Engineer: The target is a bacterial protein containing the core domain of the adaptor ClpS: MARIADSLPSIIERPDEQVQDSSHGEGWMVTVYNNETNTYDEVILILMIATHCNAEEAYIETWEIDHLGKSVVHRASQETCQEVASVIATIGIQVEVSQEWAD

The starting binder is a nanobody: EVQLVESGGGLVQPGRSLTLSCAASGSGSTLYSAGWYRQAPGKQRELVAAIEVFITRYADSVKGRFTISRDNAKNSIYLQMNSLRPEDTALYYCARLMLSPGRYDYWGQGTQVTVSS

The predicted pose of the binder on its target:
């Protein structure tokens, strides 16, 4: 059963507008990189706080950081990605804000 | 100021059961991704059981006999050990899963389990 959590009540009228932006937008992304100092639980918690995802999603992203070296944990505007990255950085993990496409 | 305290070890006869506990103390501590490890004299340290949020993992030698569980309200994990065998004799540790593969954060002296008649 899907739940509408504490998602921002900013867009309730036009869900397709969000889908259009994310499917073809000039969006930005936040990438988090592996290290040898953080625990899984530190990363899981900060990802849930910064990106408002649930524990299952945060675990999957943490697993990707661990086993694949990095994970893209958020896609949004540049300003939002910078805010998300600043929160994630508080646990001492390397985080990068970059554009989603390179063409 | 997070401390992990293992308890529940002891001397038991083969075929009996024992429950190990690992409690985390300190404000804000979590044990979503943690596990139990053991080391017998002259052997390498090995993972016995782990819980990673929704996934449990077990060493082949303990599957069907041991069960790991978590109580979030008590910030604790447990290892229920049934049908104990002499080869289960070891020092058992609770550890947190680190981001880098194969790295574990050991907090205490462990708890000794001895299975002998």
């Amino acid at each position: 059963m899907a739940r509408i959590a504490d998602s921002l009540p900013s867009i309730i009228e036009r869900p397709d507008e969000q889908v259009q932006d994310s499917s073809h937008g000039e969006g930005w992304m936040v990438t988090v990189y592996n290290n040898e100092t953080n625990t899984y639980d530190e990363v899981i918690l900060i990802l849930m706080i910064a990106t408002h995802c649930n524990a299952e999603e945060a675990y999957i992203e943490t697993w990707e950081i661990d086993h694949l070296g990095k994970s893209v944990v958020h896609r949004a505007s540049q300003e939002t990605c910078q805010e998300v990255a600043s929160v994630i950085a508080t646990i001492g993990i390397q985080v990068e804000v970059s554009q989603e496409w390179a063409d | 100021e997070v401390q992990l305290v293992e308890s529940g070890g002891g001397l038991v006869q083969p075929g009996r059961s024992l429950t190990l506990s690992c409690a985390a103390s300190g404000s804000g501590s979590t044990l979503y991704s943690a596990g139990w490890y053991r080391q017998a004299p002259g052997k390498q340290r090995e993972l016995v059981a782990a819980i990673e949020v929704f996934i449990t993992r077990y060493a082949d030698s303990v599957k069907g006999r041991f069960t790991i569980s978590r109580d979030n309200a008590k910030n604790s994990i447990y290892l229920q050990m049934n049908s104990l065998r002499p080869e289960d004799t070891a020092l058992y540790y609770c550890a947190r899963l680190m981001l880098s593969p194969g790295r574990y954060d050991y907090w205490g002296q462990g708890t000794q389990v001895t299975v002998s008649s």

Where does it sit?

Analyst: On a target loop spanning Asn34 to Thr39 and nearby helices bearing Tyr40, Asp41 and Tyr59. Numbering is sequential along each chain, with no antibody scheme. Every structure and outcome here is a computer prediction, with no lab measurement behind it. Each candidate is compared with the parent, the best design so far.

Engineer: The first candidate changes the binder's tyrosine 32 to histidine. In CDR1, Tyr32 rests against target Asp41 and hydrogen-bonds to it through the backbone. Is that an upgrade?

Analyst: No, a predicted downgrade. No reliable pose emerges; perhaps the smaller, more polar ring covers the helix less well.

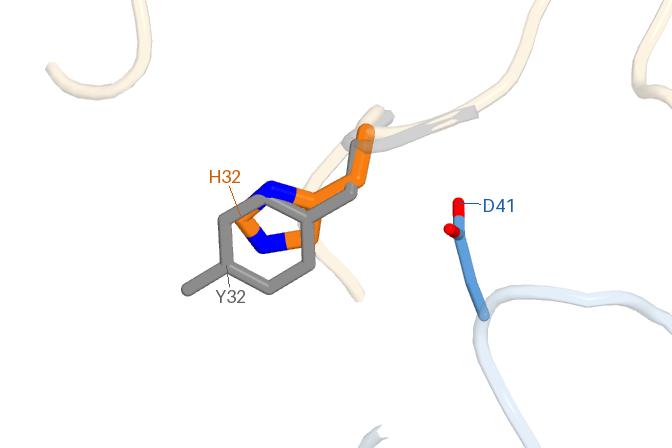
Tyrosine 32 to histidine is shown beside target Asp41, with the old side chain gray, the new one orange and target residues blue. Here and below, any dashes link polar atoms that lie close in one sampled model; the text goes by what most predictions agree on, which may be fewer bonds.

Engineer: Take tyrosine 32 to isoleucine, phenylalanine 54 to asparagine, leucine 99 to tyrosine and arginine 103 to lysine. CDR2's Phe54 meets target Glu56 and Tyr59. In CDR3, Leu99 nestles among target Asn38, Tyr40, Val43 and Ile65, while Arg103 grazes Glu36. Do these make a better binder?

Analyst: No, a far worse one is predicted, with uncertain placement. Tyrosine may be too bulky for Leu99's pocket.

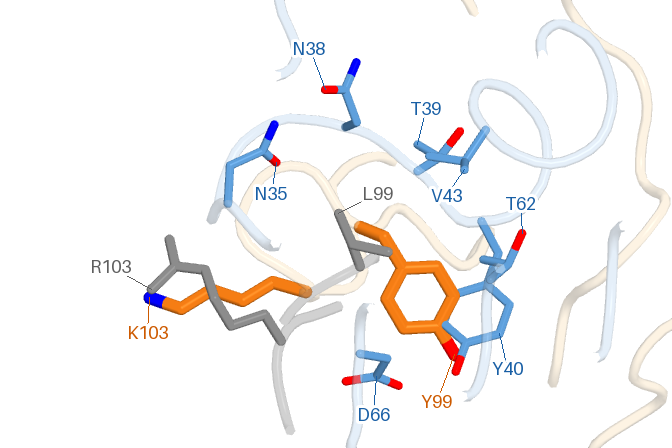
Leucine 99 to tyrosine and arginine 103 to lysine are overlaid on the parent's pose near target Asn38 and Val43.

Engineer: Now isoleucine 55 to leucine, arginine 96 to tyrosine, leucine 97 to tyrosine and leucine 99 to threonine. Ile55 touches target Tyr59, Arg96 brushes target Thr39, and Leu97 lies against target Tyr40, their backbones hydrogen-bonded. Does this compromise binding?

Analyst: Yes, severely, in the prediction. The pose is unresolved; threonine might underfill the pocket.

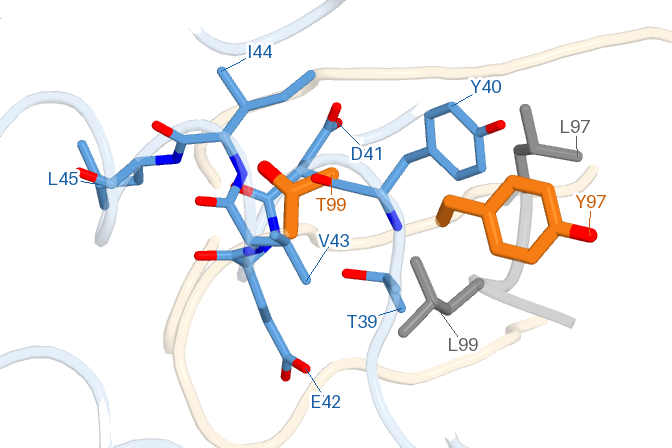
Leucine 99 to threonine and leucine 97 to tyrosine are overlaid on the parent's pose near target Tyr40 and Val43.

Engineer: How does binding shift with leucine 97 to tryptophan and serine 100 to threonine? Ser100 touches target Glu36 and hydrogen-bonds to target Asn35's backbone.

Analyst: Predicted binding shifts far downward, leaving no dependable pose. Both changes add bulk, which may crowd CDR3.

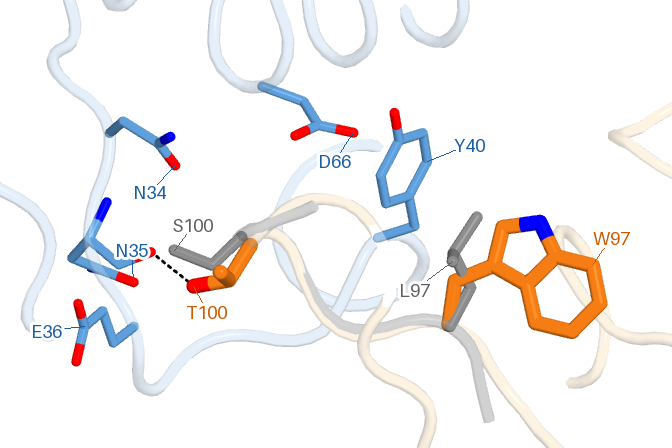
Serine 100 to threonine and leucine 97 to tryptophan appear with target Asn35, Glu36 and Tyr40.

Engineer: Predict the direction for phenylalanine 54 to leucine, beside target Tyr59, with leucine 99 to glutamine in the pocket.

Analyst: Downward; computed affinity drops sharply. Placement is uncertain, but burying a polar amide is plausibly costly.

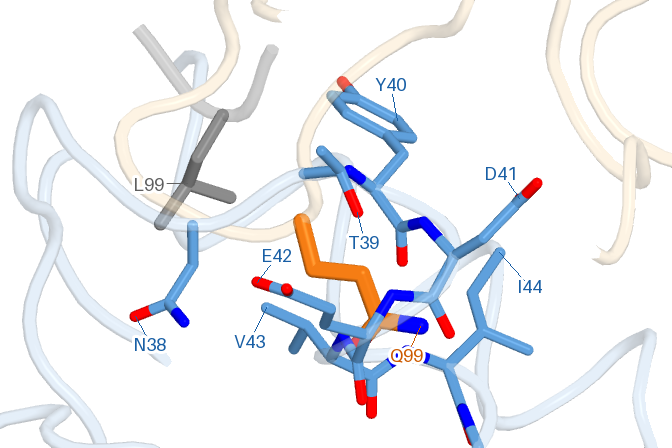
Leucine 99 to glutamine is overlaid on the parent's pose near target Tyr40 and Val43.

Engineer: Is leucine 97 to valine with serine 100 to arginine an upgrade? The old residues touch target Tyr40 and Glu36, respectively.

Analyst: No, a large predicted downgrade. Without a trustworthy pose, contacts cannot explain it.

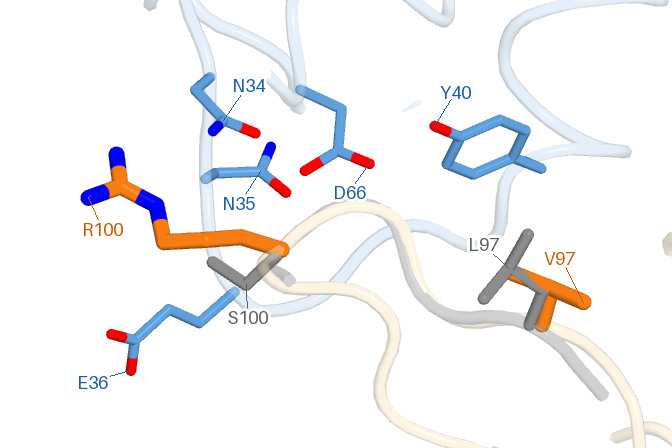
Serine 100 to arginine and leucine 97 to valine appear with target Glu36 and Tyr40.

Engineer: CDR1's Ser33 hydrogen-bonds to target Asp41 through both backbone and side chain. Does serine 33 to alanine make a better binder?

Analyst: Yes, a far better one by prediction, and it becomes the parent. Ala33 keeps the backbone bond and settles against target Tyr40. Binder Tyr32 gains target Ile44 and Ala55, and binder Val53 also reaches Ala55. Dropping the hydroxyl may let these loops sit closer.

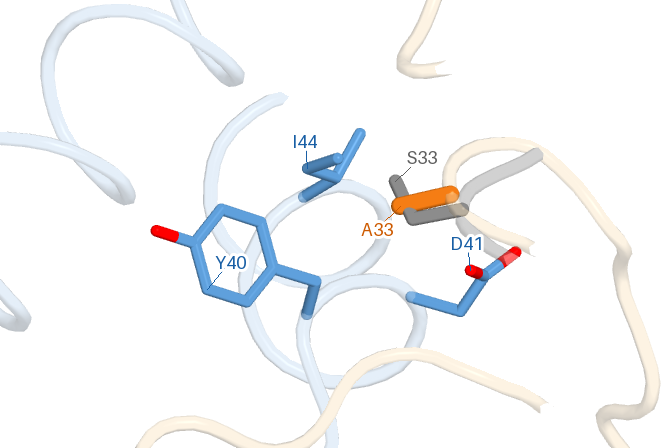
Serine 33 to alanine appears with target Tyr40, Asp41 and Ile44.

Engineer: Consider glutamate 52 to serine, phenylalanine 54 to leucine, leucine 97 to aspartate and tyrosine 106 to leucine. Glu52 hydrogen-bonds to target Tyr59, and Tyr106 touches target Thr39. Does this compromise binding?

Analyst: Yes, predicted binding suffers greatly. The pose moves, the Tyr59 bond disappears and Leu106 makes no lasting contact. Asp97 still meets target Tyr40, where a charge probably fits poorly.

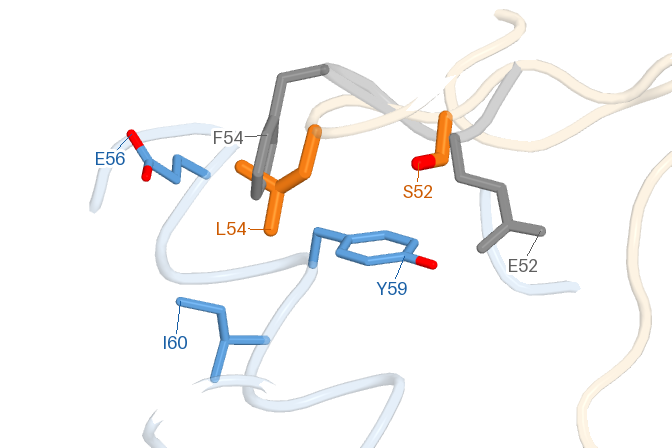
Phenylalanine 54 to leucine and glutamate 52 to serine appear near target Glu56 and Tyr59, with the parent overlaid on the new pose.

Engineer: How does binding shift with tyrosine 32 to leucine and leucine 97 to phenylalanine? Tyr32 touches target Asp41, Ile44 and Ala55; Leu97 meets target Tyr40.

Analyst: Upward in the model, and both changes carry forward. Leu32 trades target Ala55 for Leu45, while Phe97 keeps the Tyr40 contacts. Leucine may suit that aliphatic patch, though either change could be responsible.

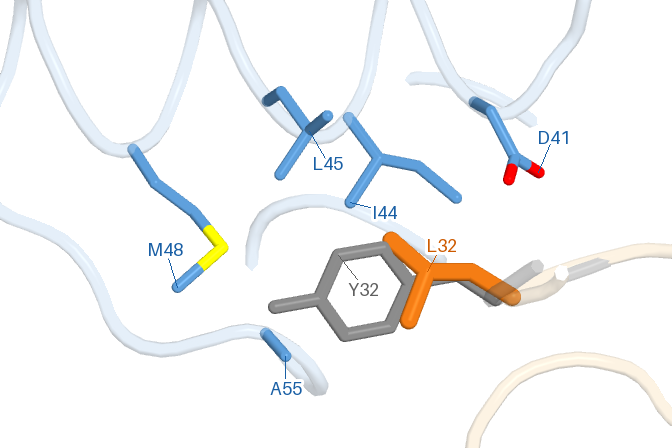
Tyrosine 32 to leucine appears with target Asp41, Ile44 and Leu45.

Engineer: Predict the direction for alanine 33 to serine, where Ala33 contacts target Tyr40 and Asp41.

Analyst: Downward; affinity is expected to drop. Ser33 makes the same contacts, so they don't explain the loss.

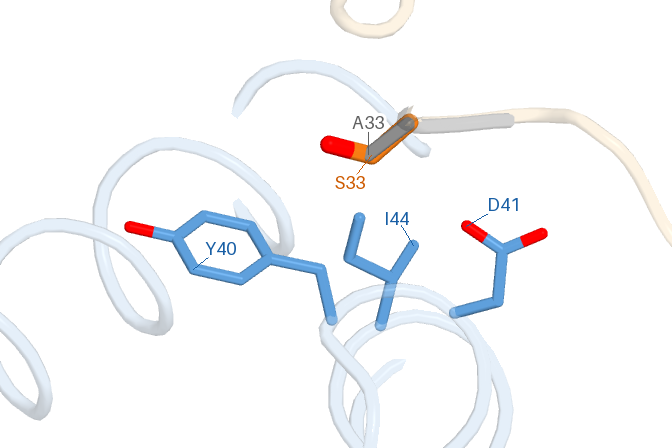
Alanine 33 to serine appears with target Tyr40 and Asp41.

Engineer: Is arginine 96 to histidine with serine 100 to arginine an upgrade? Arg96 skims target Thr39 and Asp41; Ser100 touches target Glu36.

Analyst: No, a large predicted downgrade, despite a salt bridge from Arg100 to target Glu36. His96 remains peripheral, and the contacts offer no clear cause.

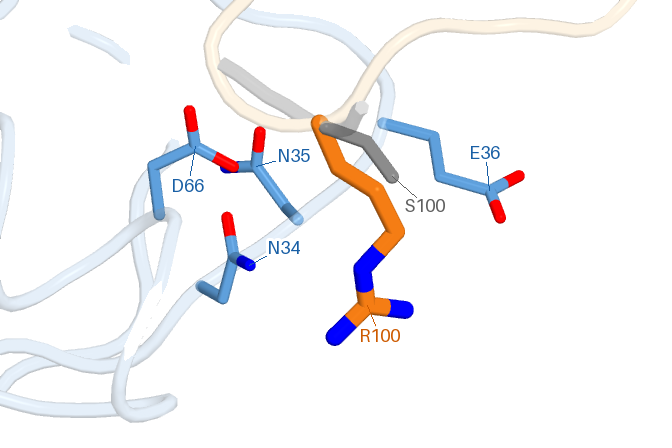
Serine 100 to arginine appears with target Glu36 and Asp66.

Engineer: CDR3's Met98 lies along target Thr37, Asn38 and Thr39. Does methionine 98 to lysine make a better binder?

Analyst: No, it's predicted to be about the same, so the parent stays. Lys98 touches only Thr39, suggesting the other contacts matter little.

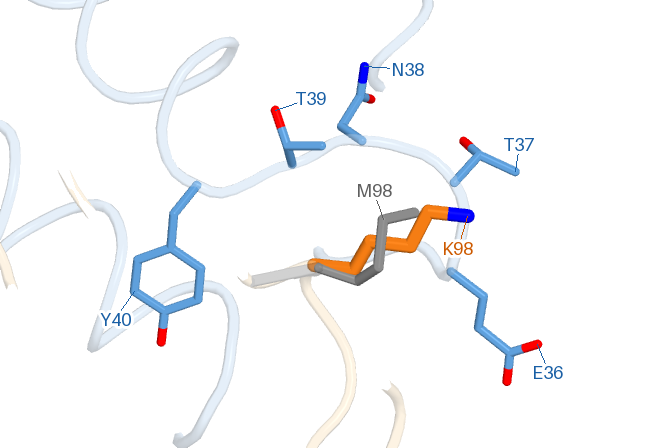
Methionine 98 to lysine appears with target Thr37, Asn38 and Thr39.

Engineer: Next, threonine 30 to valine, phenylalanine 97 to leucine, proline 101 to alanine and arginine 103 to tyrosine. Thr30 hydrogen-bonds to target Asp41 and touches Leu45; Pro101 grazes target Asp66. Does this compromise binding?

Analyst: Yes, modelled binding weakens. Binder positions 30 and 31 both lose hydrogen bonds to Asp41, which may contribute.

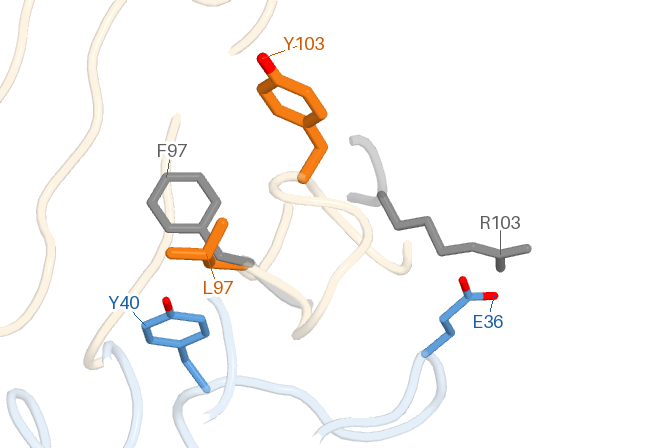
Phenylalanine 97 to leucine and arginine 103 to tyrosine appear with target Tyr40 and Glu36.

Engineer: How does binding shift with glutamate 52 to aspartate and leucine 99 to tyrosine? Glu52 bonds to target Tyr59, and Leu99 contacts target Val43 and Ile65.

Analyst: Steeply downward, by prediction, with no settled pose. Pocket crowding is again plausible, as is aspartate's shorter reach.

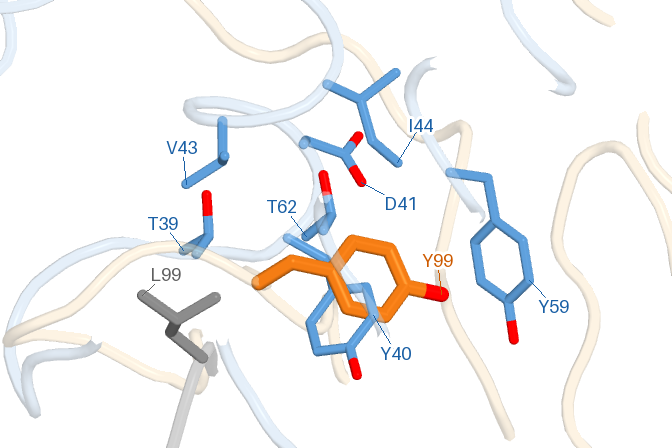
Leucine 99 to tyrosine is overlaid on the parent's pose near target Tyr40, Val43 and Thr62.

Engineer: Predict the direction for leucine 32 to lysine, valine 53 to lysine, leucine 99 to serine and arginine 103 to tyrosine. Leu32 covers target Ile44 and Leu45; Val53 meets target Ala55 and Tyr59.

Analyst: Downward; expected affinity plunges, and placement is unreliable. Polar groups probably cannot replace that hydrophobic packing.

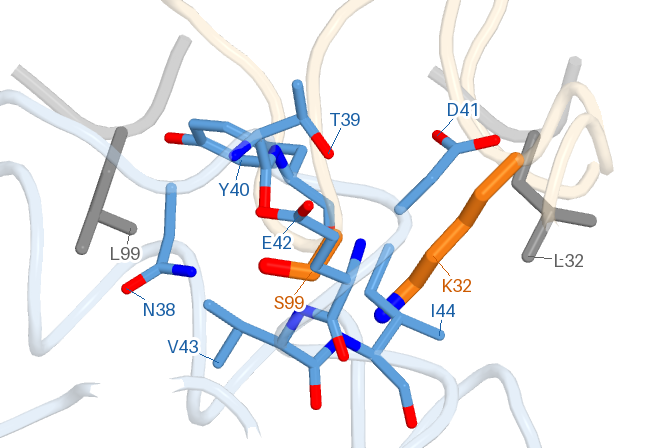
Leucine 99 to serine and leucine 32 to lysine are overlaid on the parent's pose near target Asp41, Val43 and Ile44.

Engineer: Take threonine 30 to histidine, leucine 32 to phenylalanine, methionine 98 to arginine and arginine 103 to serine. The first two positions contact target Asp41 and Leu45, and the others border the target loop. An upgrade?

Analyst: No, a large computed downgrade. Arg98 bonds to target Thr37's backbone, but His30 loses the Asp41 bond, Phe32 loses Leu45, and binder Leu99 loses target Ile65. Bulkier CDR1 residues may disturb the seating.

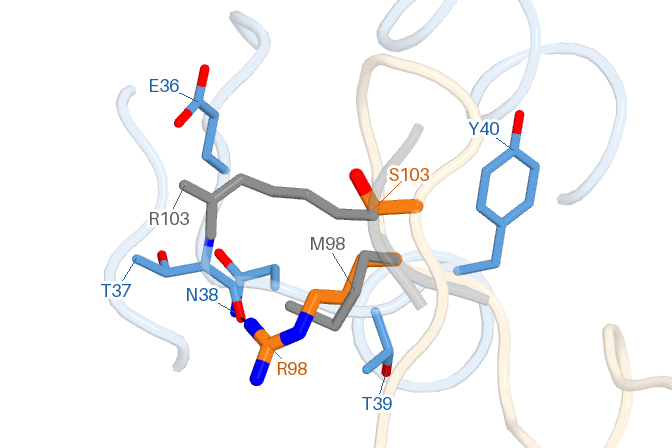
Methionine 98 to arginine and arginine 103 to serine appear with target Glu36 and Thr37.

Engineer: Now alanine 33 to serine, isoleucine 55 to tyrosine, arginine 57 to glutamate and proline 101 to glycine. Ala33 meets target Tyr40 and Asp41, Ile55 touches target Tyr59, Pro101 brushes target Asp66, and CDR2's Arg57 has no stable partner. Is this a better binder?

Analyst: Yes, it's predicted to be, and all four changes carry forward. Tyr55 hydrogen-bonds to Tyr59 as binder Glu52 stops doing so. Glu57 reaches target Ile4 and Ala5, bonding to Ala5's backbone. Ser33 and Gly101 keep their predecessors' contacts. The broader CDR2 footprint may explain the gain, though no change is isolated.

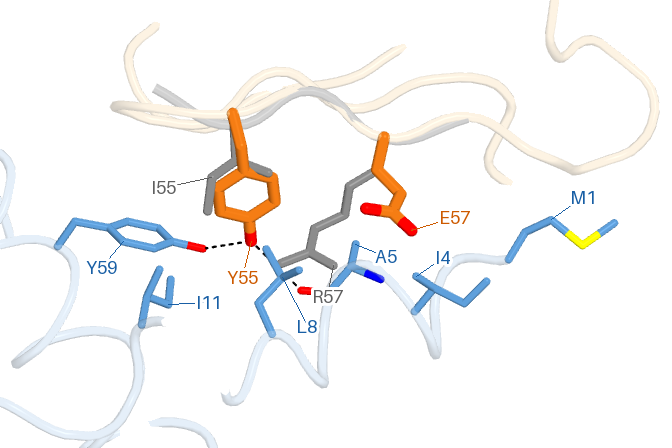
Isoleucine 55 to tyrosine and arginine 57 to glutamate appear near target Ile4, Ala5 and Tyr59, with the earlier binder overlaid on the new pose.

Engineer: Does serine 33 to threonine compromise binding? Ser33 rests on target Tyr40, its backbone bonded to target Asp41.

Analyst: Yes, in the prediction. Thr33 adds a hydrogen bond to Asp41, but binder Phe54 loses target Tyr59 and Ile60. The extra methyl may nudge CDR2 away.

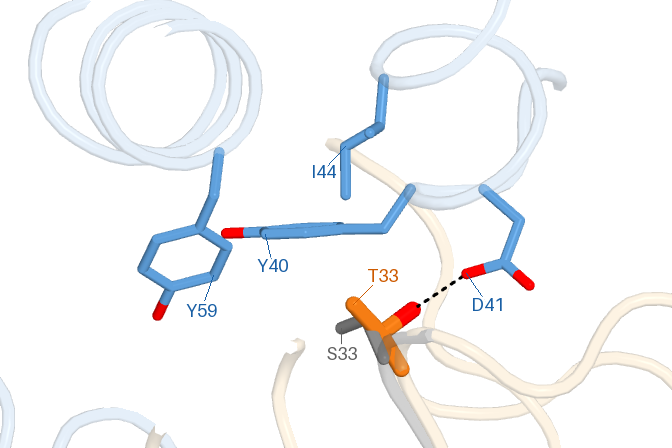
Serine 33 to threonine appears with target Tyr40, Asp41 and Tyr59.

Engineer: How does binding shift, if at all, with methionine 98 to arginine alone? Met98 still lines target Thr37 through Thr39.

Analyst: Predicted binding holds about level, so the parent stays. Arg98 bonds to Thr37's backbone and touches Asn38 and Thr39, suggesting various long side chains fit.

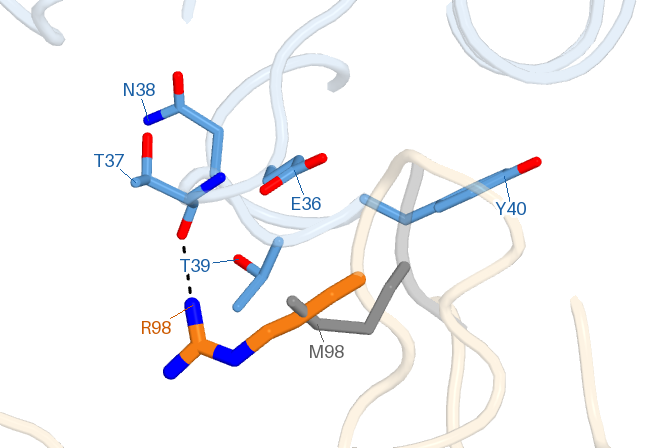
Methionine 98 to arginine appears with target Thr37, Asn38 and Thr39.

Engineer: Which candidate is best overall?

Analyst: The one combining tyrosine 32 to leucine, isoleucine 55 to tyrosine, arginine 57 to glutamate, leucine 97 to phenylalanine and proline 101 to glycine. It has a confidently modelled interface and is predicted to bind far better than the start: EVQLVESGGGLVQPGRSLTLSCAASGSGSTLLSAGWYRQAPGKQRELVAAIEVFYTEYADSVKGRFTISRDNAKNSIYLQMNSLRPEDTALYYCARFMLSGGRYDYWGQGTQVTVSS

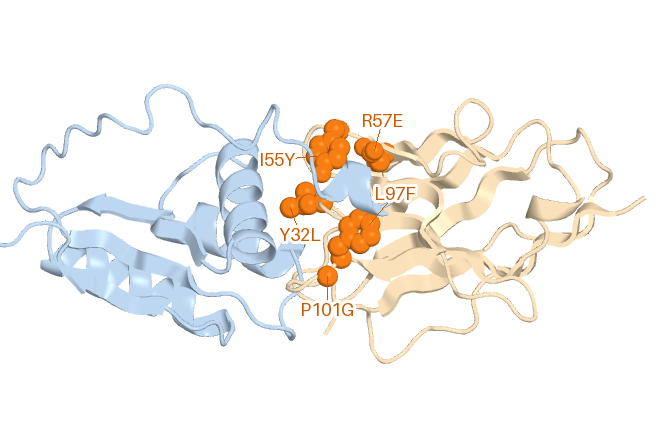
The final complex shows the target pale blue, the binder pale orange and side chains differing from the start as orange spheres.

Engineer: What does this target want from a binder?

Analyst: In CDR3, the predictions favor Leu99 in the pocket by target Val43 and Ile65, with backbone bonds from binder 97 and 99 to target Tyr40 and Asn38. They favor phenylalanine or leucine at 97 and a small serine at 100, while 98 tolerates methionine, lysine or arginine.

In CDR1, they favor Thr30 and the backbone hydrogen-bonding to target Asp41, with hydrophobic Leu32 over target Ile44 and Leu45. Position 33 does best small: alanine beats serine in both direct comparisons, although the best design carries serine. In CDR2, they favor Val53, Phe54 and Tyr55 around target Tyr59, and Glu57 reaching the target's N-terminal helix.

They disfavor histidine at 32 and threonine at 33. Every candidate replacing Leu99 or Ser100 also fares far worse, though always alongside other changes. An added hydrogen bond or salt bridge is no assurance of a predicted gain.